# Substitutions in a nanobody against a Mollicutes DUF448 protein

The target was a DUF448 domain-containing protein from Mollicutes.

Target sequence: MKHTPLRTCLITREKLPKNQLLRIVKTKDQGVIFDSTGKMNGRGAYIKNDIKVIKKAKQKKLLSKHFETDVHASLYETLEAMCHDA

Starting nanobody, numbered sequentially along the chain: QVQLVESGGGLVQAGGTLKLSCAASGSTSDIPLQAWYRQAPGKQRELVASINNYDGIYYADSVKGRFTISKDNAENTLYLRMNSLKPEDTAVYYCKALTFEGILPFTYWGQGTQVTVSS

Computed backbone of the complex, before any changes:
Amino acid sequence: MKHTPLRTCLITREKLPKNQLLRIVKTKDQGVIFDSTGKMNGRGAYIKNDIKVIKKAKQKKLLSKHFETDVHASLYETLEAMCHDA
Amino acid sequence: QVQLVESGGGLVQAGGTLKLSCAASGSTSDIPLQAWYRQAPGKQRELVASINNYDGIYYADSVKGRFTISKDNAENTLYLRMNSLKPEDTAVYYCKALTFEGILPFTYWGQGTQVTVSS
């Protein structure tokens, strides 16, 4: 098993291996989007790959608060689709 | 745009081992989320295991410790190694891929491969 770097989940504040997280990036020209490649440039944040955590973030608009901009509903739907319970 | 073909199913005795393969063809070589689902007769399709581009892996509780998901990006193939098989694992196993075109998600399914575990 490869060791992976730890990152902090924006919602739970847990420090988790990156392979237990999903990355979200504020881009210059496409707004705040899911990093589907894991390699996109931009200011990033991580959210735990857990359906309850993602739904909490959606309900409380926590990604909009973090990035200080409106976040399209489709981002939360994408994160839910990437999660194992979706 | 993506076609998924499962193989490797069959009849096996309880306690046995099978390895399922799912070959992906089409325009994408780095699929963000890939998964195995299964559906037993008279039951709803259920998630068995998934793997994403972050090497994040999930297993359903019923298979954890017995099944191993893996992928080969060079061959665009997803695998499920199934050890210590039980009659309860009998099902049609389906491969799923989630891709993106821009911000738009697209879901693809294979046609399934039958796994039968005899007691």

All structures and binding effects described here, however plausible, were computed rather than measured.

## Design 1: Leu33→Ile + Tyr54→Met + Gly56→Ala

In the starting binder, CDR1 Leu33 lay against target Met82, and CDR2 Gly56 grazed target Asn19. CDR2 Tyr54 contacted target Leu22, Arg23, Phe34 and Gly38 and hydrogen-bonded to the backbone of Arg23 and Asp35. With Leu33→Ile + Tyr54→Met + Gly56→Ala, the binder was predicted to grip the target far worse. No reliable bound arrangement emerged, and this design alone could not apportion the loss among the substitutions.

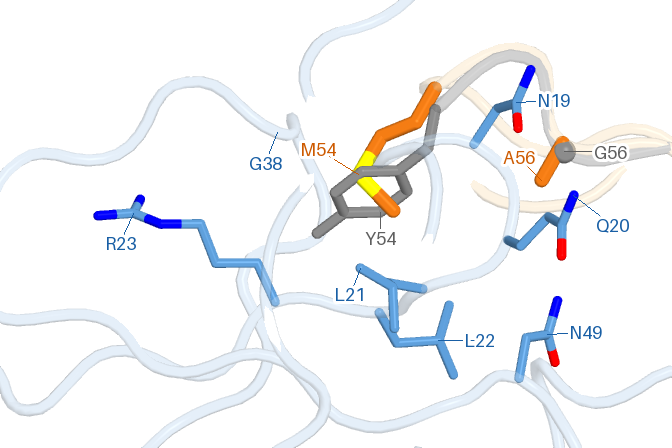
Tyr54→Met and Gly56→Ala overlaid on the parent's pose near target Asn19, Leu22 and Arg23, with old side chains gray, new ones orange and target residues blue. Dashes in these pictures mark polar contacts in a single prediction; the text goes by what most predictions agree on, which may be fewer bonds.

## Design 2: Ser50→Pro + Tyr54→Glu + Gly56→Leu

CDR2 Ser50 only brushed target His84, as Gly56 did target Asn19, while Tyr54 made the extensive contacts described above. Introducing Ser50→Pro + Tyr54→Glu + Gly56→Leu sharply lowered predicted binding. The binder could not be placed with confidence. A backbone-restricting proline, a charge replacing an aromatic ring, or bulk replacing glycine could each have contributed.

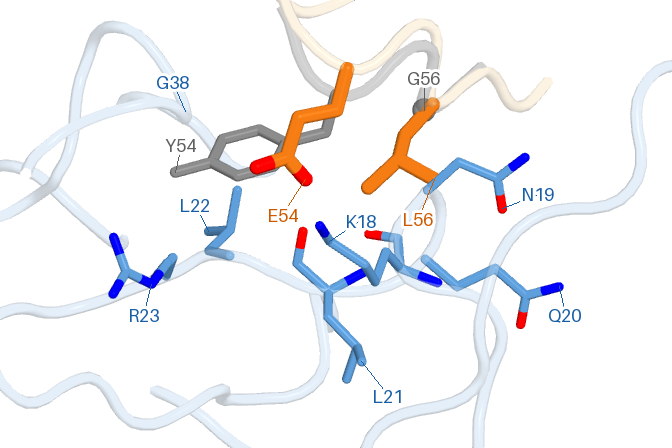
Tyr54→Glu and Gly56→Leu overlaid on the parent's pose near target Asn19, Leu22, Arg23 and Gly38.

## Design 3: Ile103→Leu

CDR3 Ile103 made only glancing contact with target Ile33, Ser74 and Thr78. In the Ile103→Leu mutant, predicted binding was preserved. Leucine settled against target Ile33, suggesting that either aliphatic isomer suited this lightly engaged position. The starting design remained the parent.

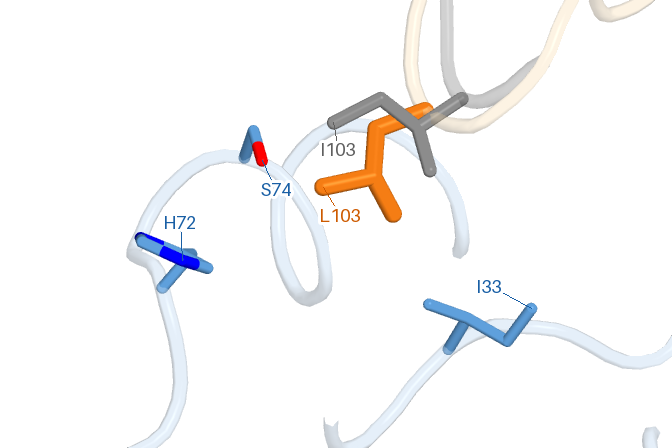
Ile103→Leu beside target Ile33, His72 and Ser74.

## Design 4: Leu33→Ile

This substitution altered only the branching of the CDR1 side chain resting on target Met82. With Leu33→Ile, computed binding came out far weaker than for the parent. No dependable complex was obtained. Branching next to the backbone may have crowded the loop or shortened its reach toward Met82. This substitution could by itself have accounted for the loss in design 1.

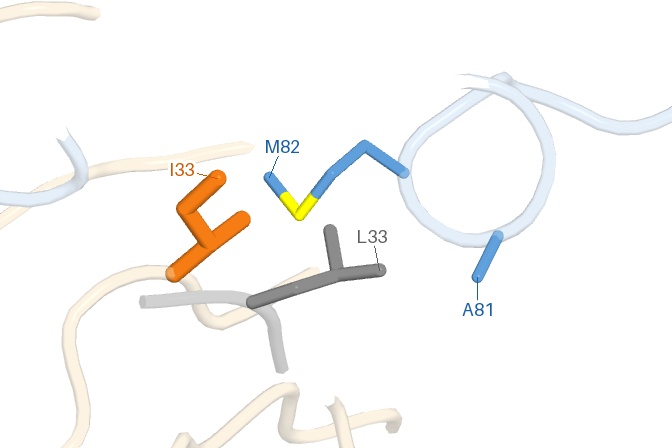
Leu33→Ile beside target Ala81 and Met82.

## Design 5: Gly56→Ala

Binder Gly56 had only marginal contact with target Asn19. With Gly56→Ala in place, the binder underperformed the parent in predicted binding. Its position on the target was uncertain, and so faint an original contact did not explain the loss. Glycine may have permitted a CDR2 turn that larger residues disfavored.

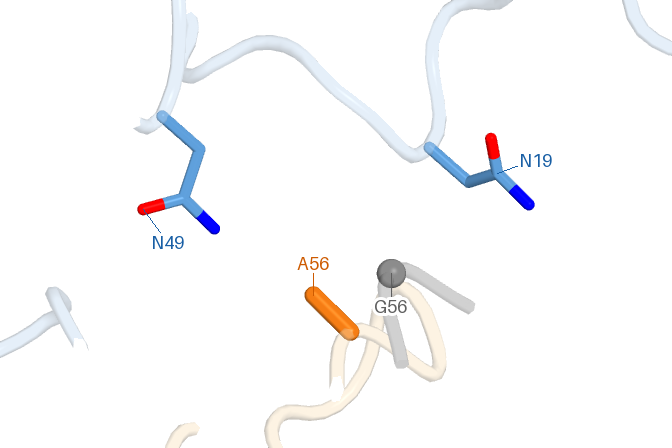
Gly56→Ala near target Asn19 and Asn49.

## Design 6: Tyr54→Ile

Binder Tyr54 combined ring contacts around target Leu22 and Phe34 with hydrogen bonds to the target backbone. With Tyr54→Ile, the binder was expected to grip the target worse. The model gave no trustworthy binding mode. Isoleucine retained hydrophobic bulk but had no polar group, so the loss of side-chain hydrogen bonding was a plausible cause.

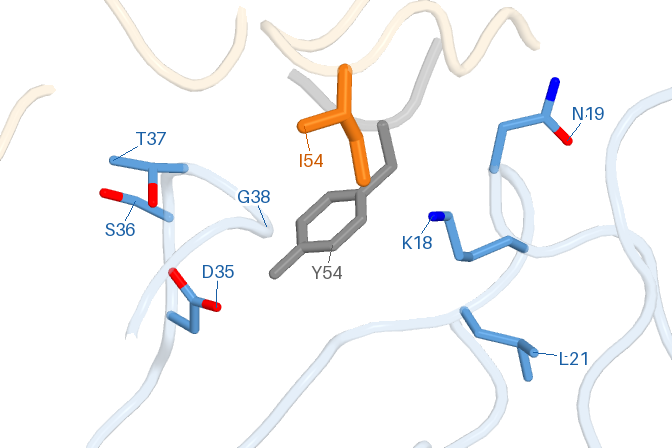
Tyr54→Ile near target Asn19, Leu21, Asp35 and Gly38.

## Design 7: Pro32→Val

CDR1 Pro32 sat against target Ser36 and Met82. Introducing Pro32→Val greatly lowered modelled binding. No well-defined complex resulted. Valine may have given up proline's backbone restraint without reaching far enough to add compensating contact.

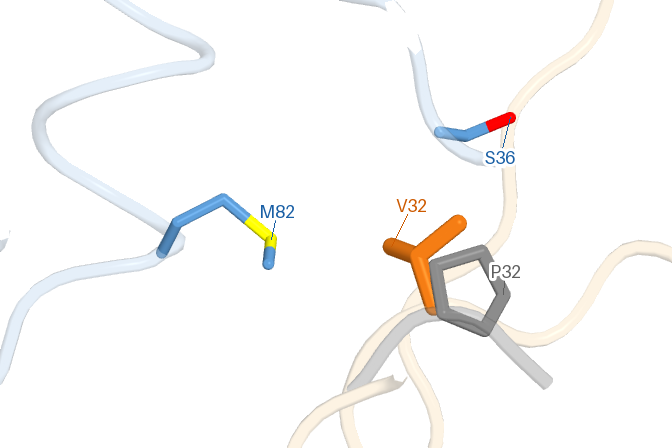
Pro32→Val beside target Ser36 and Met82.

## Design 8: Tyr54→Gly

This substitution removed the CDR2 side chain that contacted target Leu22, Arg23, Phe34 and Gly38. In the Tyr54→Gly mutant, predicted binding was severely diminished. The docking was again unresolved. Glycine offered neither side-chain packing nor side-chain hydrogen bonds and may also have loosened the loop. The starting design was still the parent.

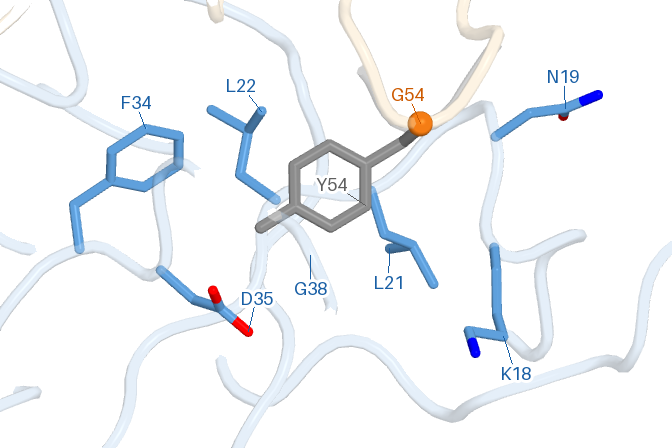
Tyr54→Gly overlaid on the parent's pose near target Leu22, Phe34, Asp35 and Gly38.

## Design 9: Pro32→Ile + Tyr54→Asn + Pro105→Ser

Binder Pro32 touched target Ser36 and Met82, Tyr54 lay by target Leu22 and Phe34, and CDR3 Pro105 had no persistent target contact. With Pro32→Ile + Tyr54→Asn + Pro105→Ser, predicted binding came out stronger than for the parent, and all three substitutions were carried forward.

Ile32 rested on target Phe34 and Met82, Asn54 met target Asn19, and Ser105 contacted and hydrogen-bonded to target Thr78. Binder Ile103 gained contact with target His72 and a hydrogen bond from its backbone to target Ser74, while binder Phe100 lost contact with target Met82. Isoleucine's greater reach than valine and the new polar anchor on the target helix may have offset the missing tyrosine, but no substitution could be credited individually.

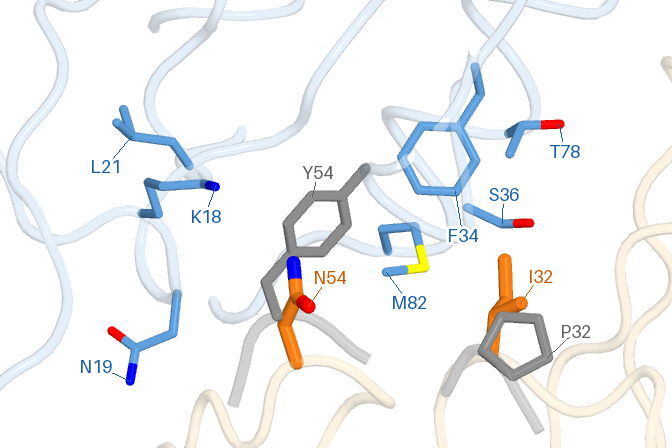
Tyr54→Asn and Pro32→Ile with target Asn19, Phe34, Ser36 and Met82.

## Design 10: Asn53→His

CDR2 Asn53 hydrogen-bonded to the backbone of target Ser36. With Asn53→His in place, the binder was predicted to underperform the new parent by a wide margin. It had no convincing placement on the target. The larger imidazole probably could not reproduce the compact amide's fit against this target loop.

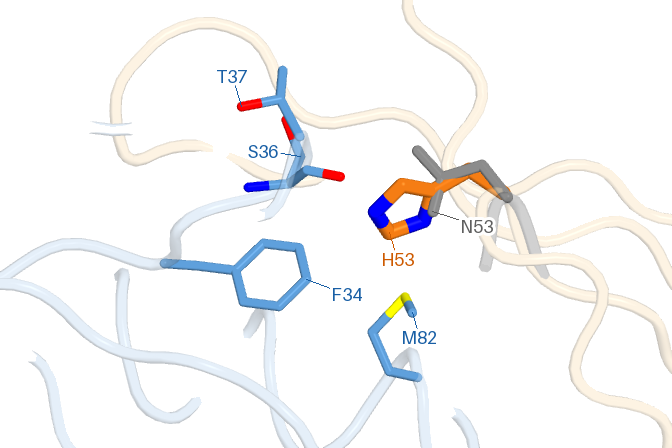
Asn53→His overlaid on the parent's pose near target Phe34, Ser36, Thr37 and Met82.

## Design 11: Leu33→Lys

Binder Leu33 provided a purely nonpolar contact with target Met82. With Leu33→Lys, the binder was predicted to grip the target better, and this design became the parent. Lysine kept the Met82 contact and added hydrogen bonds to the backbone of target Ala81, Met82 and Cys83. These residues lay where a helix ended, a setting that typically exposes carbonyl oxygens and favors positive charge. Lysine's unbranched chain apparently stood in for leucine while its ammonium group capped the helix.

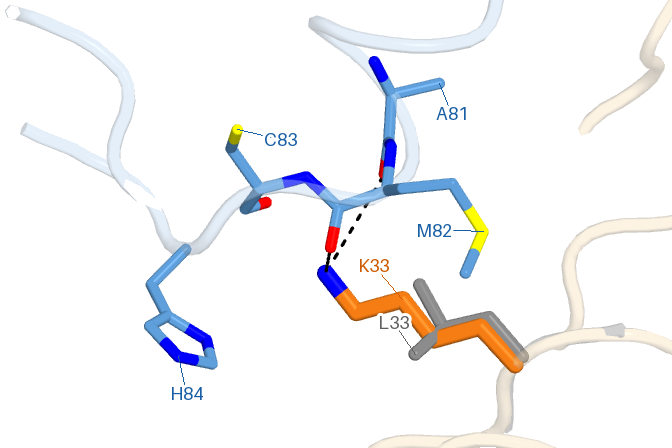
Leu33→Lys with target Ala81, Met82, Cys83 and His84.

## Design 12: Lys33→Phe

Binder Lys33 both lay along target Met82 and bonded to the backbone at the helix end. Introducing Lys33→Phe markedly lowered expected binding. No credible complex was modelled. Phenylalanine could not donate side-chain hydrogen bonds, and its rigid ring may have fitted poorly. Together with the isoleucine result, this suggested that the position needed a flexible chain more than hydrophobic bulk.

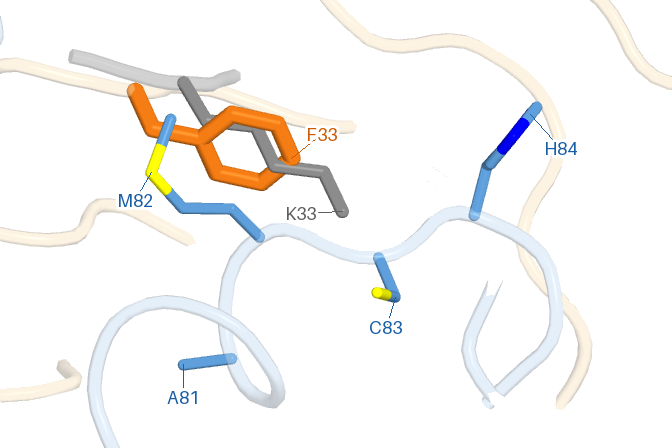
Lys33→Phe near target Ala81, Met82, Cys83 and His84.

## Design 13: Ser50→Leu + Asn54→His + Ile103→Gly

Binder Ser50 skimmed target His84, Asn54 contacted target Asn19, and Ile103 rested on target His72 with its backbone hydrogen-bonded to target Ser74. In the Ser50→Leu + Asn54→His + Ile103→Gly mutant, computed binding was greatly diminished. The bound geometry was unreliable. Crowding in CDR2 and loss of the CDR3 side chain were both possible causes, and the parent was retained.

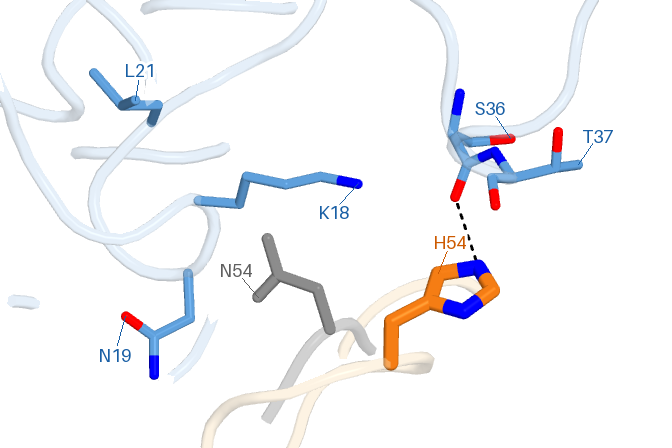
Asn54→His near target Asn19, Leu21, Ser36 and Thr37.

## Design 14: Phe100→Leu

In the parent, CDR3 Phe100 contacted target Phe34, Ser36 and Thr78. With Phe100→Leu, predicted binding came out far stronger than for the parent, and the substitution was carried forward.

Leucine touched only target Phe34, but its neighbors adjusted. Binder Ile32 gained contact with target Ser36, and binder Asn53 moved against Ser36, exchanging its hydrogen bond to that residue's backbone for one to its side chain. The smaller residue probably let CDR1 and CDR2 seat more closely while keeping a hydrophobic partner for Phe34.

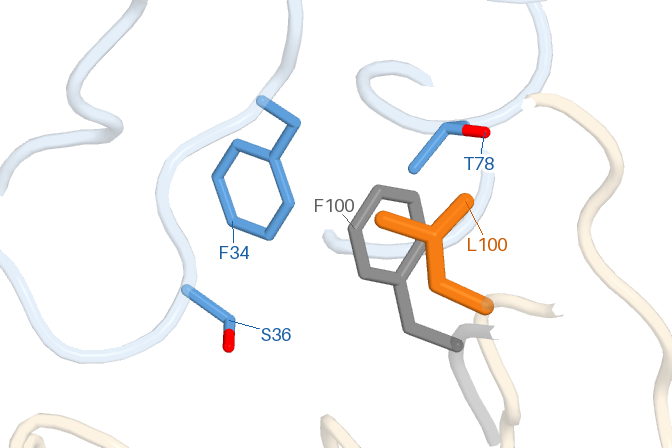
Phe100→Leu with target Phe34, Ser36 and Thr78.

## Design 15: Ile103→Leu

In this parent, binder Ile103 contacted target His72 and hydrogen-bonded through its backbone to target Ser74. With Ile103→Leu in place, the binder roughly matched the parent in modelled binding. Leucine kept both interactions, consistent with a backbone bond that depended little on side-chain branching. Elsewhere, framework Tyr37 no longer packed against target Asp85, and Ser105 lost its hydrogen bond to target Thr78, without evident net cost. The substitution was not retained.

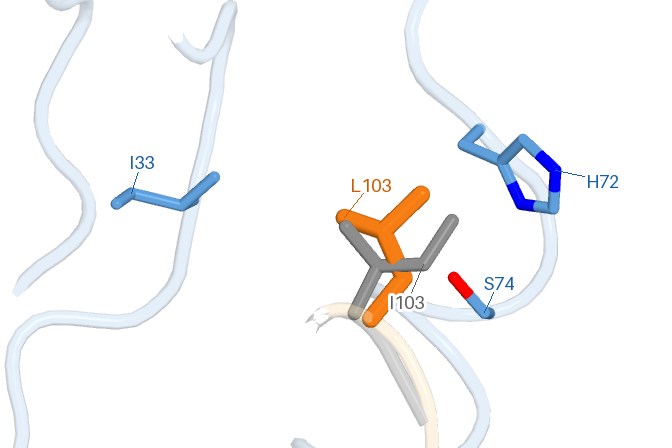
Ile103→Leu near target Ile33, His72 and Ser74.

## Design 16: Ile32→Gln + Asn53→Arg + Asn54→Trp

Binder Ile32 contacted target Phe34, Ser36 and Met82, and Asn53 lay against target Ser36 and Thr37, hydrogen-bonding to Ser36. Asn54 touched target Asn19, bonded to the backbone of target Leu21, and formed a main-chain hydrogen bond with Ser36. With Ile32→Gln + Asn53→Arg + Asn54→Trp, the binder was predicted to grip the target far worse.

Gln32 kept only Met82, while Arg53 lost Thr37 and bonded to the Ser36 backbone. Trp54 spread across target Asn19, Phe34, Ser36 and Met82 but made none of asparagine's hydrogen bonds. Binder Leu100 gained contact with target Thr78, and the Ile103 backbone bond shifted from target Ser74 to Thr78. Binder Lys33 lost its bond to the Met82 backbone, and binder Asn52 lost its Met82 contact. The bulkier residues appeared to disturb the wider interface, although their individual effects were not separated.

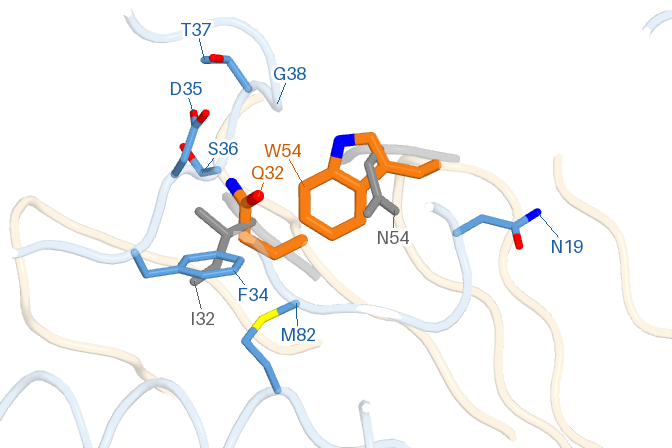
Asn54→Trp and Ile32→Gln with target Asn19, Phe34, Ser36 and Met82.

## The resulting design and the target's preferences

Design 14 was the best overall, carrying Pro32→Ile + Leu33→Lys + Tyr54→Asn + Phe100→Leu + Pro105→Ser. It was predicted to bind far better than the starting nanobody, with a confidently modelled interface.

Final sequence: QVQLVESGGGLVQAGGTLKLSCAASGSTSDIIKQAWYRQAPGKQRELVASINNNDGIYYADSVKGRFTISKDNAENTLYLRMNSLKPEDTAVYYCKALTLEGILSFTYWGQGTQVTVSS

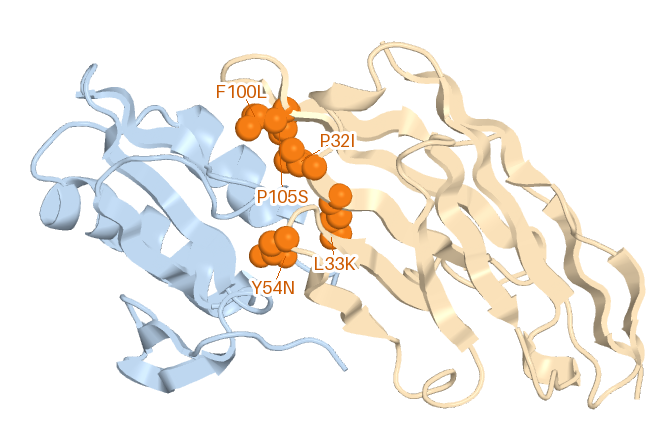
The final complex, with the target pale blue, the binder pale orange and side chains differing from the start shown as orange spheres.

The predictions favored aliphatic side chains over the hydrophobic patch formed by target Phe34, Ala81 and Met82, supplied by binder Ile32, Leu98 and Leu100. Leucine was clearly preferred to phenylalanine at binder position 100. At position 33, they favored lysine, which combined Met82 packing with hydrogen bonds to the backbone of target Met82 and Cys83.

Around target Asn19, Leu21 and Ser36, the favored design used compact hydrogen-bonding asparagines at binder positions 53 and 54, although Asn54 was never introduced alone. In CDR3, isoleucine or leucine served at position 103 beside target His72 and Ser74, and Ser105 offered a hydroxyl to target Thr78. Binder Leu47 and Tyr58 against target His84, Tyr37 against Asp85, and Asn52 against Met82 completed the interface but were not varied.

The predictions argued against valine at binder position 32, isoleucine or phenylalanine at 33, histidine at 53, isoleucine or glycine at 54, and replacing Gly56 even with alanine. Larger residues at 50, glutamine at 32, arginine at 53, the other replacements at 54 and glycine at 103 occurred only in unfavorable combinations, so the case against each was less certain.